# Tuning a nanobody against a clostridial DUF2190 protein

The target was a DUF2190 family protein from Clostridia, possibly just one domain of it, and the binder was a 114-residue nanobody.

Target sequence: MKAEFRQKGEMLNYINPTDDFAEAGTLVIFGDICGITATDIAPGQLGTIATTGVWQMPKDTAEITGGAKVYYDEANDVVNTTESDIFVGIAIEDADATASTVAVRLNG

Starting nanobody: QVQLVETGGGLVQPGGSLRLSCTASGFDSSDLFMTWYRQAPGKQRELVAVIDLELDIPNYTDSVRGRFTISRDNTKNMVYLQMNSLKPEDTAVYYCNVYGNDSWGQGTQVTVSS

Modelled complex:
């Protein structure tokens, strides 16, 4: 099988499938990966998501060690190290219990 | 405050070309993305193209991919939209914006008509 180059893929087209407005900088689910909206995206509208980069993300009070896998906790709208179906990426540095955010390299 | 000035619009025949320019001032060099949108009469403003300012990587909507090219000039704080093979459905006011900014410039009118 041969493949032709189309685009680098660090950014992808994304249609917001939810009923909620997604401001730029929102974590969204795109199949088996996550994205961060690069644009505001109204329900049903087309926008762009970033699939790479390091993003400061809200966390709970659990300590996170740099290098740990982090997952999206939908119930609390934060990331933490408790494995879920929504893998977000890798923490690139420590975030202790008092930190409100953690730096995450998106999608690993 | 971010100031956005769009220029380069005009009247062109189908199949023609135009180059739009976006000058953004007052935005931080750490801004991540610059975006071109367009709005036709009676329609919502829609995405056209995005450029990642750090990586110099573009993304396009499918309706313009292969016809439009977004690019930047690092020395002039400018972003461009080269529009080739223009079609009547490309007729709109074109706007640029930067990541996280919710105010808009006046835009530049592009009219594709025979």
């Amino acid at each position: 099988m041969k493949a032709e180059f189309r685009q680098k893929g660090e950014m992808l087209n994304y249609i917001n499938p939810t009923d909620d407005f997604a401001e730029a900088g929102t974590l969204v689910i795109f199949g088996d990966i996550c994205g961060i909206t690069a644009t505001d995206i109204a329900p049903g509208q087309l926008g762009t998501i970033a699939t790479t980069g390091v993003w400061q993300m809200p966390k709970d009070t659990a300590e996170i060690t740099g290098g740990a896998k982090v997952y999206y906790d939908e119930a609390n709208d934060v990331v933490n190290t408790t494995e879920s179906d929504i893998f977000v990426g890798i923490a690139i540095e420590d975030a202790d219990a008092t930190a409100s955010t953690v730096a995450v390299r998106l999608n690993g | 405050q971010v100031q956005l000035v769009e220029t380069g619009g005009g009247l062109v025949q189908p199949g023609g070309s135009l180059r739009l320019s976006c000058t953004a001032s007052g935005f931080d060099s750490s801004d991540l993305f610059m975006t071109w949108y367009r709005q036709a009469p009676g329609k919502q403003r829609e995405l056209v193209a995005v450029i990642d300012l750090e990586l110099d990587i573009p993304n396009y909507t499918d309706s313009v991919r292969g016809r439009f090219t977004i690019s930047r000039d690092n020395t002039k704080n400018m972003v461009y939209l080269q529009m080739n093979s223009l079609k009547p459905e490309d007729t709109a006011v074109y706007y640029c914006n930067v990541y996280g900014n919710d105010s808009w410039g006046q835009g530049t009118q592009v009219t594709v008509s025979s």

The site spanned target strands carrying M11, N13, T48 and W55, and loops carrying R6, E10, A24 and A38. The nanobody met it with its three CDR loops and nearby framework. Residues are numbered sequentially along each chain, not by an antibody scheme.

All structures and outcomes here were computed, with each mutant judged at its predicted interface, and nothing was measured.

## 1. Y99F

Y99F, in CDR3, made the modelled interface deteriorate sharply. The tyrosine had rested against target A24 and A38, but with phenylalanine the nanobody could not be placed reliably. Only a hydroxyl was removed, and the starting contacts do not explain its importance.

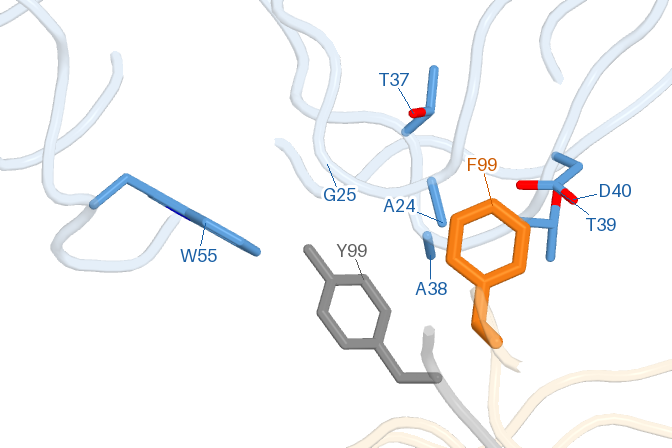
Y99F overlaid on the earlier pose near target A24 and A38, with the old side chain gray, the new one orange and target residues blue. Only one of the repeated predictions is pictured each time, with dashes for its possible hydrogen bonds; some don't hold up in repeat predictions, and the text doesn't count them.

## 2. N59S + Y99R

N59S + Y99R was predicted to diminish binding greatly, and no dependable pose emerged. In CDR2, N59 had hydrogen-bonded to target Q7, N13 and T48, which serine may be too short to reach. Arginine also put a charge where a ring had met alanines. Either could be responsible.

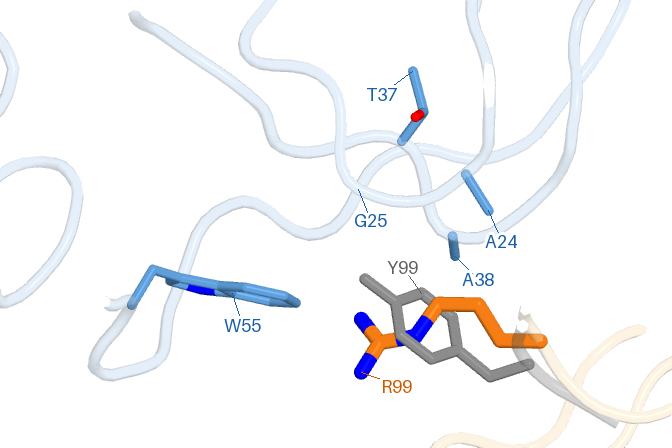
Y99R overlaid on the earlier pose near target A24 and A38.

## 3. T35I

With T35I in CDR1, the complex was predicted to be far less stable, and its arrangement became uncertain. The threonine had only grazed target T39, but this spot may not accept a larger, wholly nonpolar side chain.

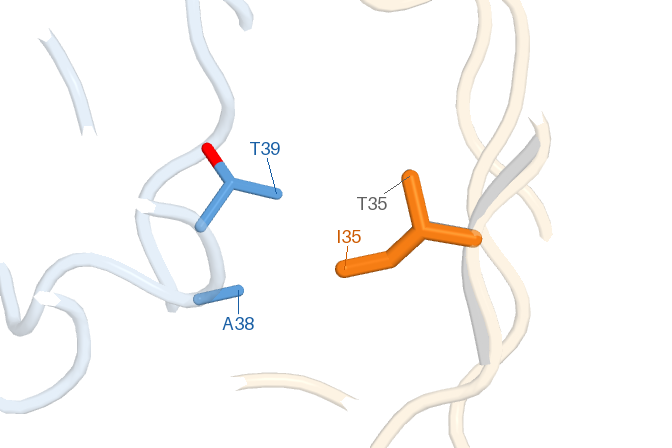
T35I overlaid on the earlier pose beside target A38 and T39.

## 4. D52W + L55Y

D52W + L55Y, both in CDR2, improved the modelled interface greatly and became the best design so far. Aspartate had touched only target M11, whereas tryptophan spread across target E10, M11, A50, T52 and W55. A broad ring suits this largely nonpolar patch, and the swap removed a negative charge near E10.

Binder position 55 made no lasting contact before or after, so tryptophan was the likelier contributor, though it was not tested alone.

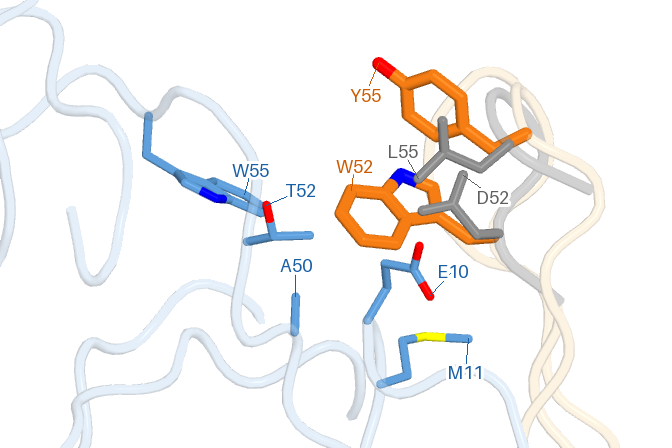
D52W + L55Y with target E10, M11, A50, T52 and W55.

## 5. W52Y + I57L

A large drop in predicted binding followed W52Y + I57L in CDR2. Tyrosine kept only target M11 from the tryptophan's footprint, while leucine lay against target E10 as isoleucine had. That pointed toward the smaller ring as the main cost.

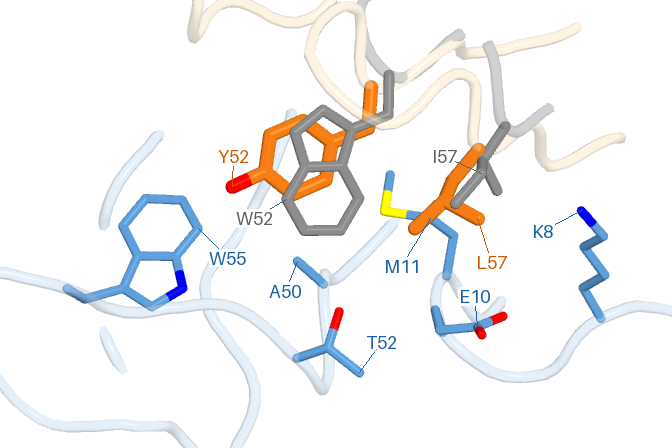
W52Y + I57L with target E10, M11, A50, T52 and W55.

## 6. I57S

I57S was predicted to boost binding and was carried forward. Isoleucine had leaned on target E10, and serine hydrogen-bonded to it instead. A hydroxyl is a natural partner for a carboxylate, which may explain the gain in this design.

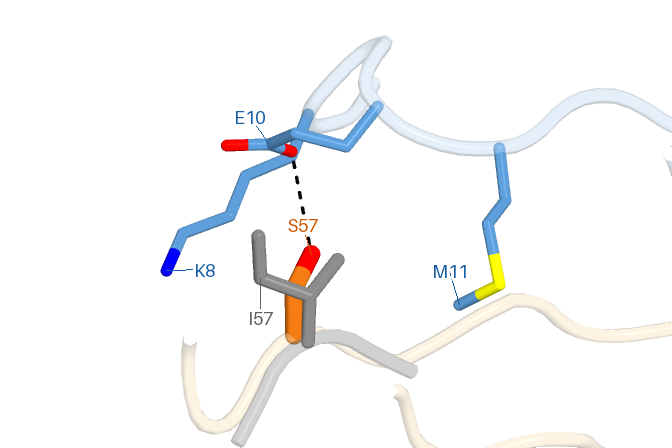
I57S near target K8, E10 and M11.

## 7. W52H

The modelled interface deteriorated severely with W52H, leaving no trustworthy pose. Histidine is smaller and more polar than tryptophan, and probably could not cover the patch from target M11 to W55.

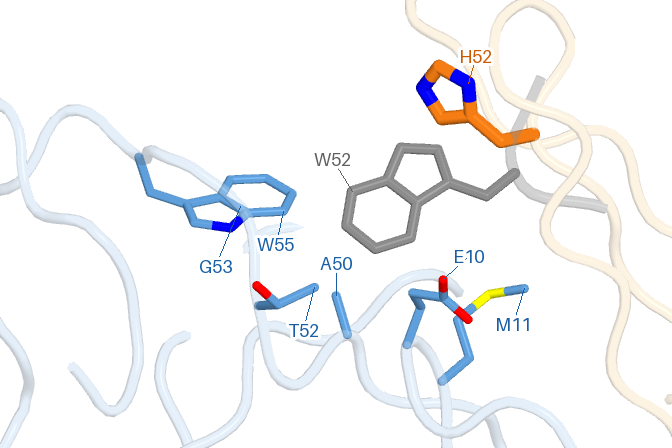
W52H overlaid on the earlier pose near target M11, A50 and W55.

## 8. F33W + W52K

F33W + W52K was predicted to destabilize the complex heavily, and the model found no convincing placement. In CDR1, F33 had nestled against target M11, A38 and W55. Enlarging it while trading the W52 ring for a flexible, charged chain may have disrupted nonpolar packing at both positions.

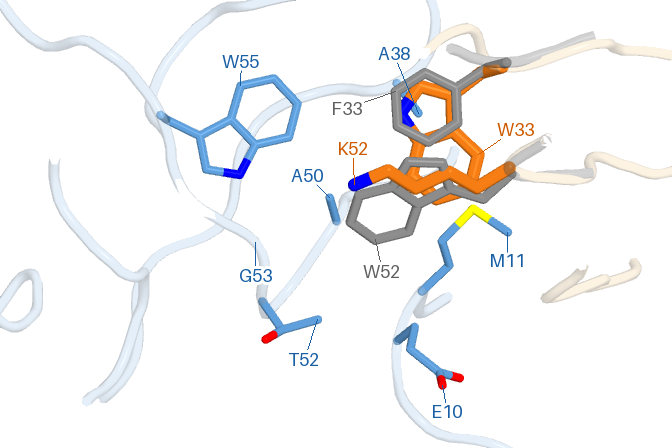
F33W + W52K overlaid on the earlier pose near target M11, A38 and W55.

## 9. D31Y + V50T

D31Y + V50T improved the modelled interface, making this the best design so far. In CDR2, threonine kept valine's contacts with target M11 and T48 and added a hydrogen bond to T48. The two side chains share a shape, so the hydroxyl came without extra bulk.

Binder T35 also settled against target T39, and framework L47 reached target L46. Position 31, in CDR1, had no consistent contact in either form, leaving its share unclear.

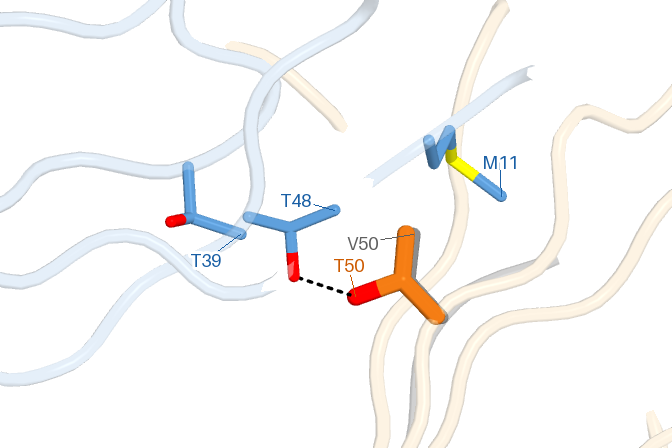
V50T with target M11, T39 and T48.

## 10. S57G

Predicted binding diminished with S57G. Glycine lost the hydrogen bond to target E10 and merely brushed target M11. Binder W52 also slipped off target W55, and Y99 lost a hydrogen bond it had been making to the target G25 backbone. Glycine may have loosened the loop.

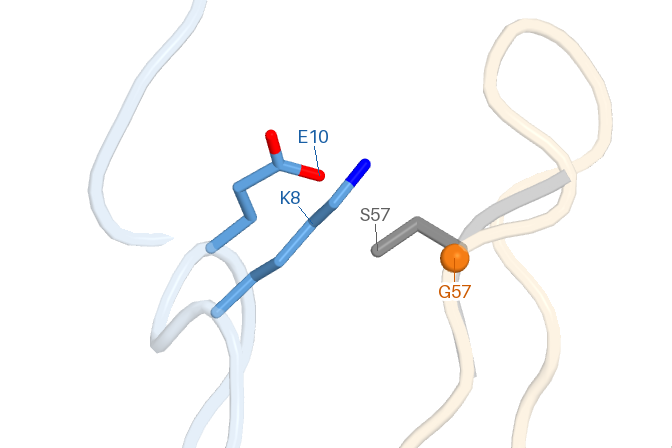
S57G near target K8 and E10.

## 11. T50V + S57I

T50V + S57I restored two starting residues and was predicted to destabilize the complex. Valine still touched target M11 and T48 but could not hydrogen-bond, and isoleucine lay along target K8 and E10 without serine's polar link. Binder N59 picked up a hydrogen bond to target T48, which evidently did not compensate.

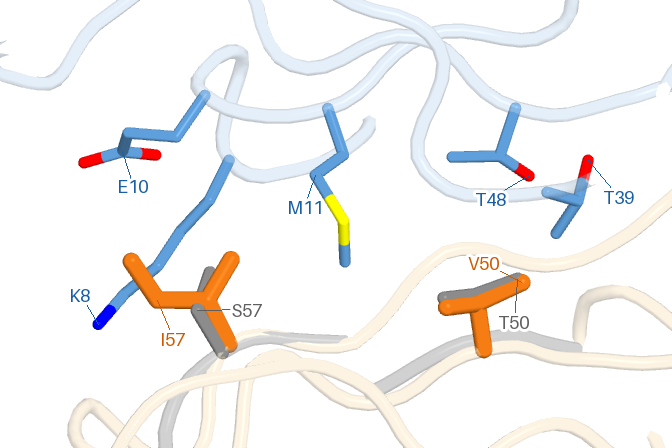
T50V + S57I with target K8, E10, M11 and T48.

## 12. S57I

S57I alone left predicted binding essentially unchanged, and serine stayed. Isoleucine's contact with target K8 and E10 apparently offset the lost hydrogen bond, so serine's earlier advantage depended on context. This mutant differed from the previous one only at position 50, implicating T50V in that decline.

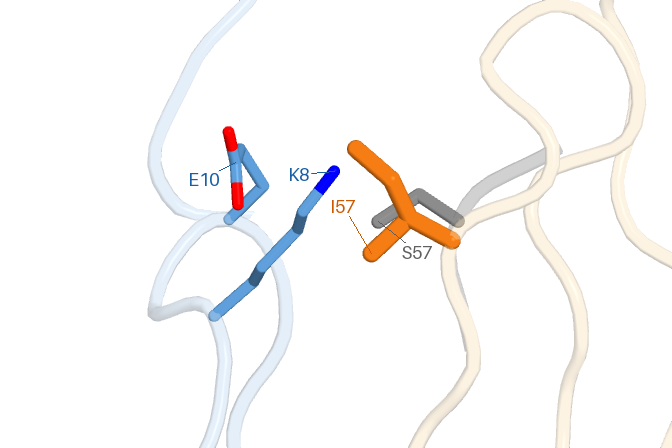
S57I beside target K8 and E10.

## 13. N59L + Y99P

Under N59L + Y99P, the modelled interface deteriorated. Leucine stayed against target M11 and L12 and touched N13, but lost asparagine's hydrogen bond to it. Proline hardly reached target A24 and A38 and made no bond to G25. The two costs could not be separated.

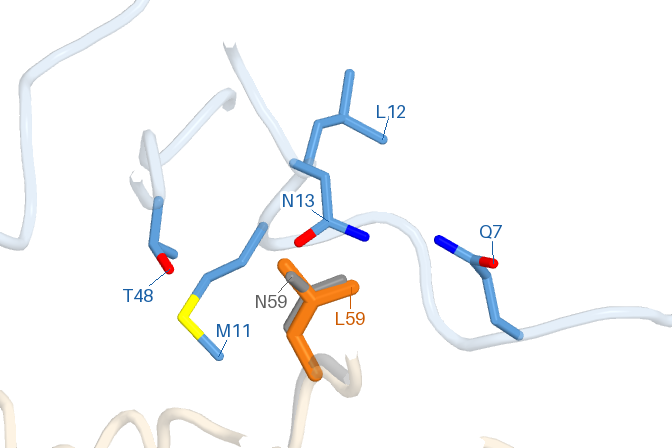
N59L with target M11, L12 and N13.

## 14. T50V + W52N

T50V + W52N was predicted to diminish binding steeply. Valine again gave up the hydrogen bond to target T48, and the small, polar asparagine touched only target M11. The fall exceeded those of earlier T50V-containing changes, suggesting that losing the tryptophan did most of the damage.

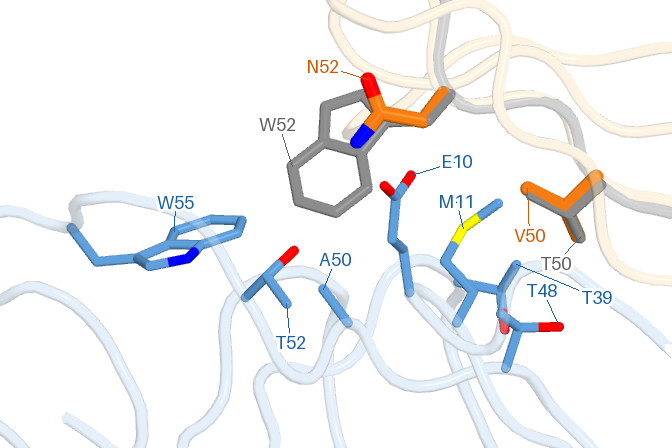
T50V + W52N with target M11, T48, A50 and W55.

## 15. T35D + I51V

The predicted complex was less stable with T35D + I51V. Aspartate scarcely met target T39, where threonine had sat, and binder L47 lost target L46. CDR2 position 51 only skimmed target M11 either way. A charge may fit poorly at 35, although trimming 51 could also have shifted its loop.

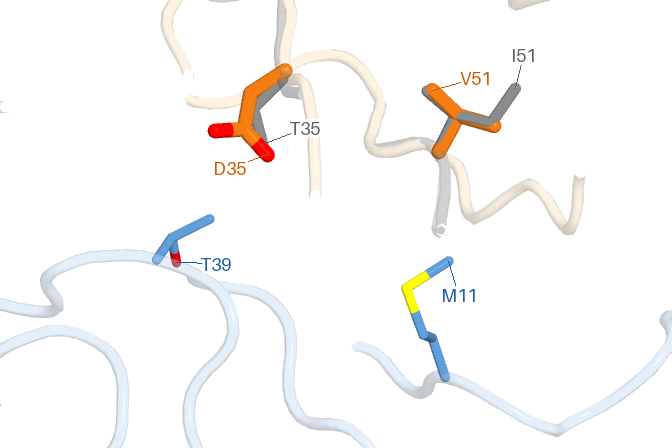
T35D + I51V near target M11 and T39.

## 16. L32V + F33Y

L32V + F33Y, both in CDR1, caused a major deterioration of the modelled interface. The shorter valine lost leucine's contact with target W55. Tyrosine kept phenylalanine's partners, target M11, A38 and W55, but brought a hydroxyl into nonpolar surroundings. Both were plausible penalties.

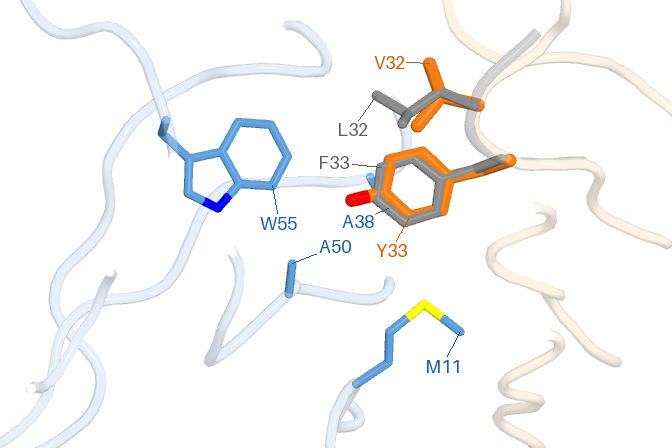
L32V + F33Y with target M11, A38 and W55.

## 17. Y99R

On its own, Y99R was predicted to diminish binding. Arginine retained target A24 but lost A38 and G25, including the backbone hydrogen bond. Tyrosine's flat, hydroxyl-tipped ring seemed to suit these small residues better than a flexible, charged chain.

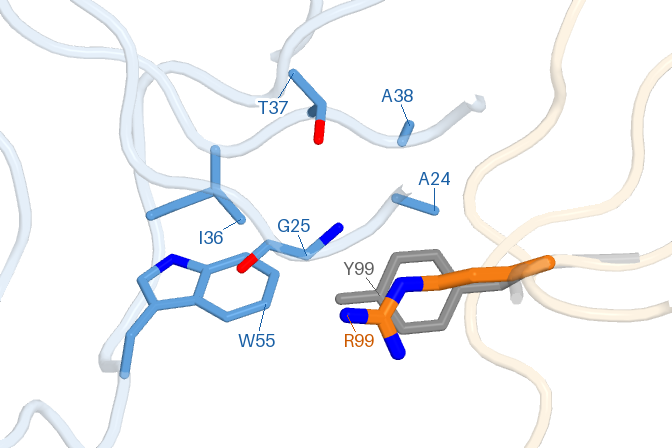
Y99R near target A24, G25 and A38.

## 18. F33W + T35N

For F33W + T35N, the prediction was a strongly destabilized complex. Tryptophan touched target A38 and W55 but lost M11, while asparagine made only glancing contact with target A38 and T39. Binder Y99 also lost target A38 and its bond to G25, perhaps displaced by the bulkier CDR1.

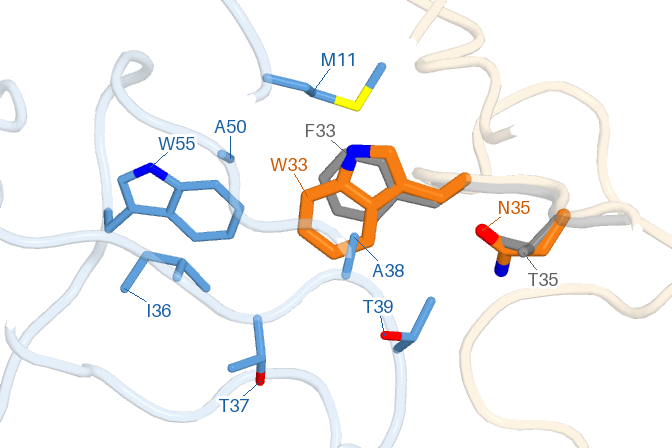
F33W + T35N with target M11, A38, T39 and W55.

## 19. W52L + Y99R

W52L + Y99R was predicted to reduce binding sharply. Leucine reached only target M11, and arginine only target A24. Since Y99R alone had cost less, W52L appeared to add its own penalty, suggesting that position 52 needs breadth as well as nonpolar character.

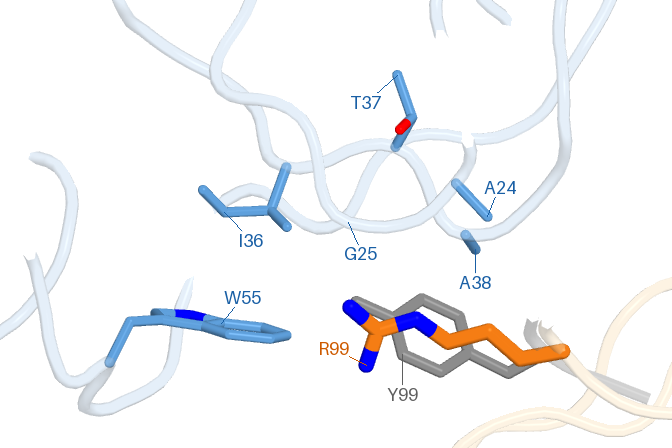
Y99R beside target A24, G25 and A38.

## What this target wants

The best design overall was mutant 9, carrying D31Y + V50T + D52W + L55Y + I57S. Its interface was modelled with confidence, and it was predicted to bind far better than the starting nanobody.

Final nanobody: QVQLVETGGGLVQPGGSLRLSCTASGFDSSYLFMTWYRQAPGKQRELVATIWLEYDSPNYTDSVRGRFTISRDNTKNMVYLQMNSLKPEDTAVYYCNVYGNDSWGQGTQVTVSS

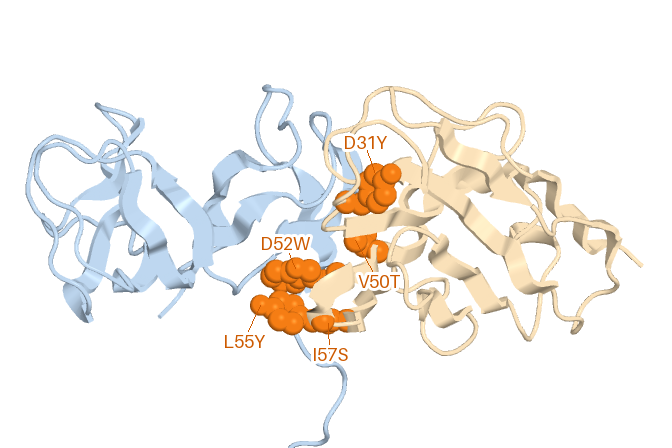
The final complex, with the target pale blue, the binder pale orange and side chains that differ from the start as orange spheres.

The predictions favor a nonpolar core over target M11 and W55, built from binder L32, F33 and especially W52. Every mutant that replaced this tryptophan fared far worse, as did those with larger rings at 33, though the latter always carried a second substitution.

Around that core, they favor well-placed hydrogen bonds: binder T50 to target T48, Y99 to the target G25 backbone and, less certainly, N59 to target N13. Binder position 57 accepted serine or isoleucine beside target E10, while 35 did best as threonine. Binder Y31 and Y55 have no demonstrated role, and the framework contacts, including the salt bridge from binder D62 to target R6, went untested.

The changes to avoid, by these predictions, are anything smaller than tryptophan at 52, added bulk at 33 or 35, glycine at 57, and removal of the hydroxyls at 50 and 99.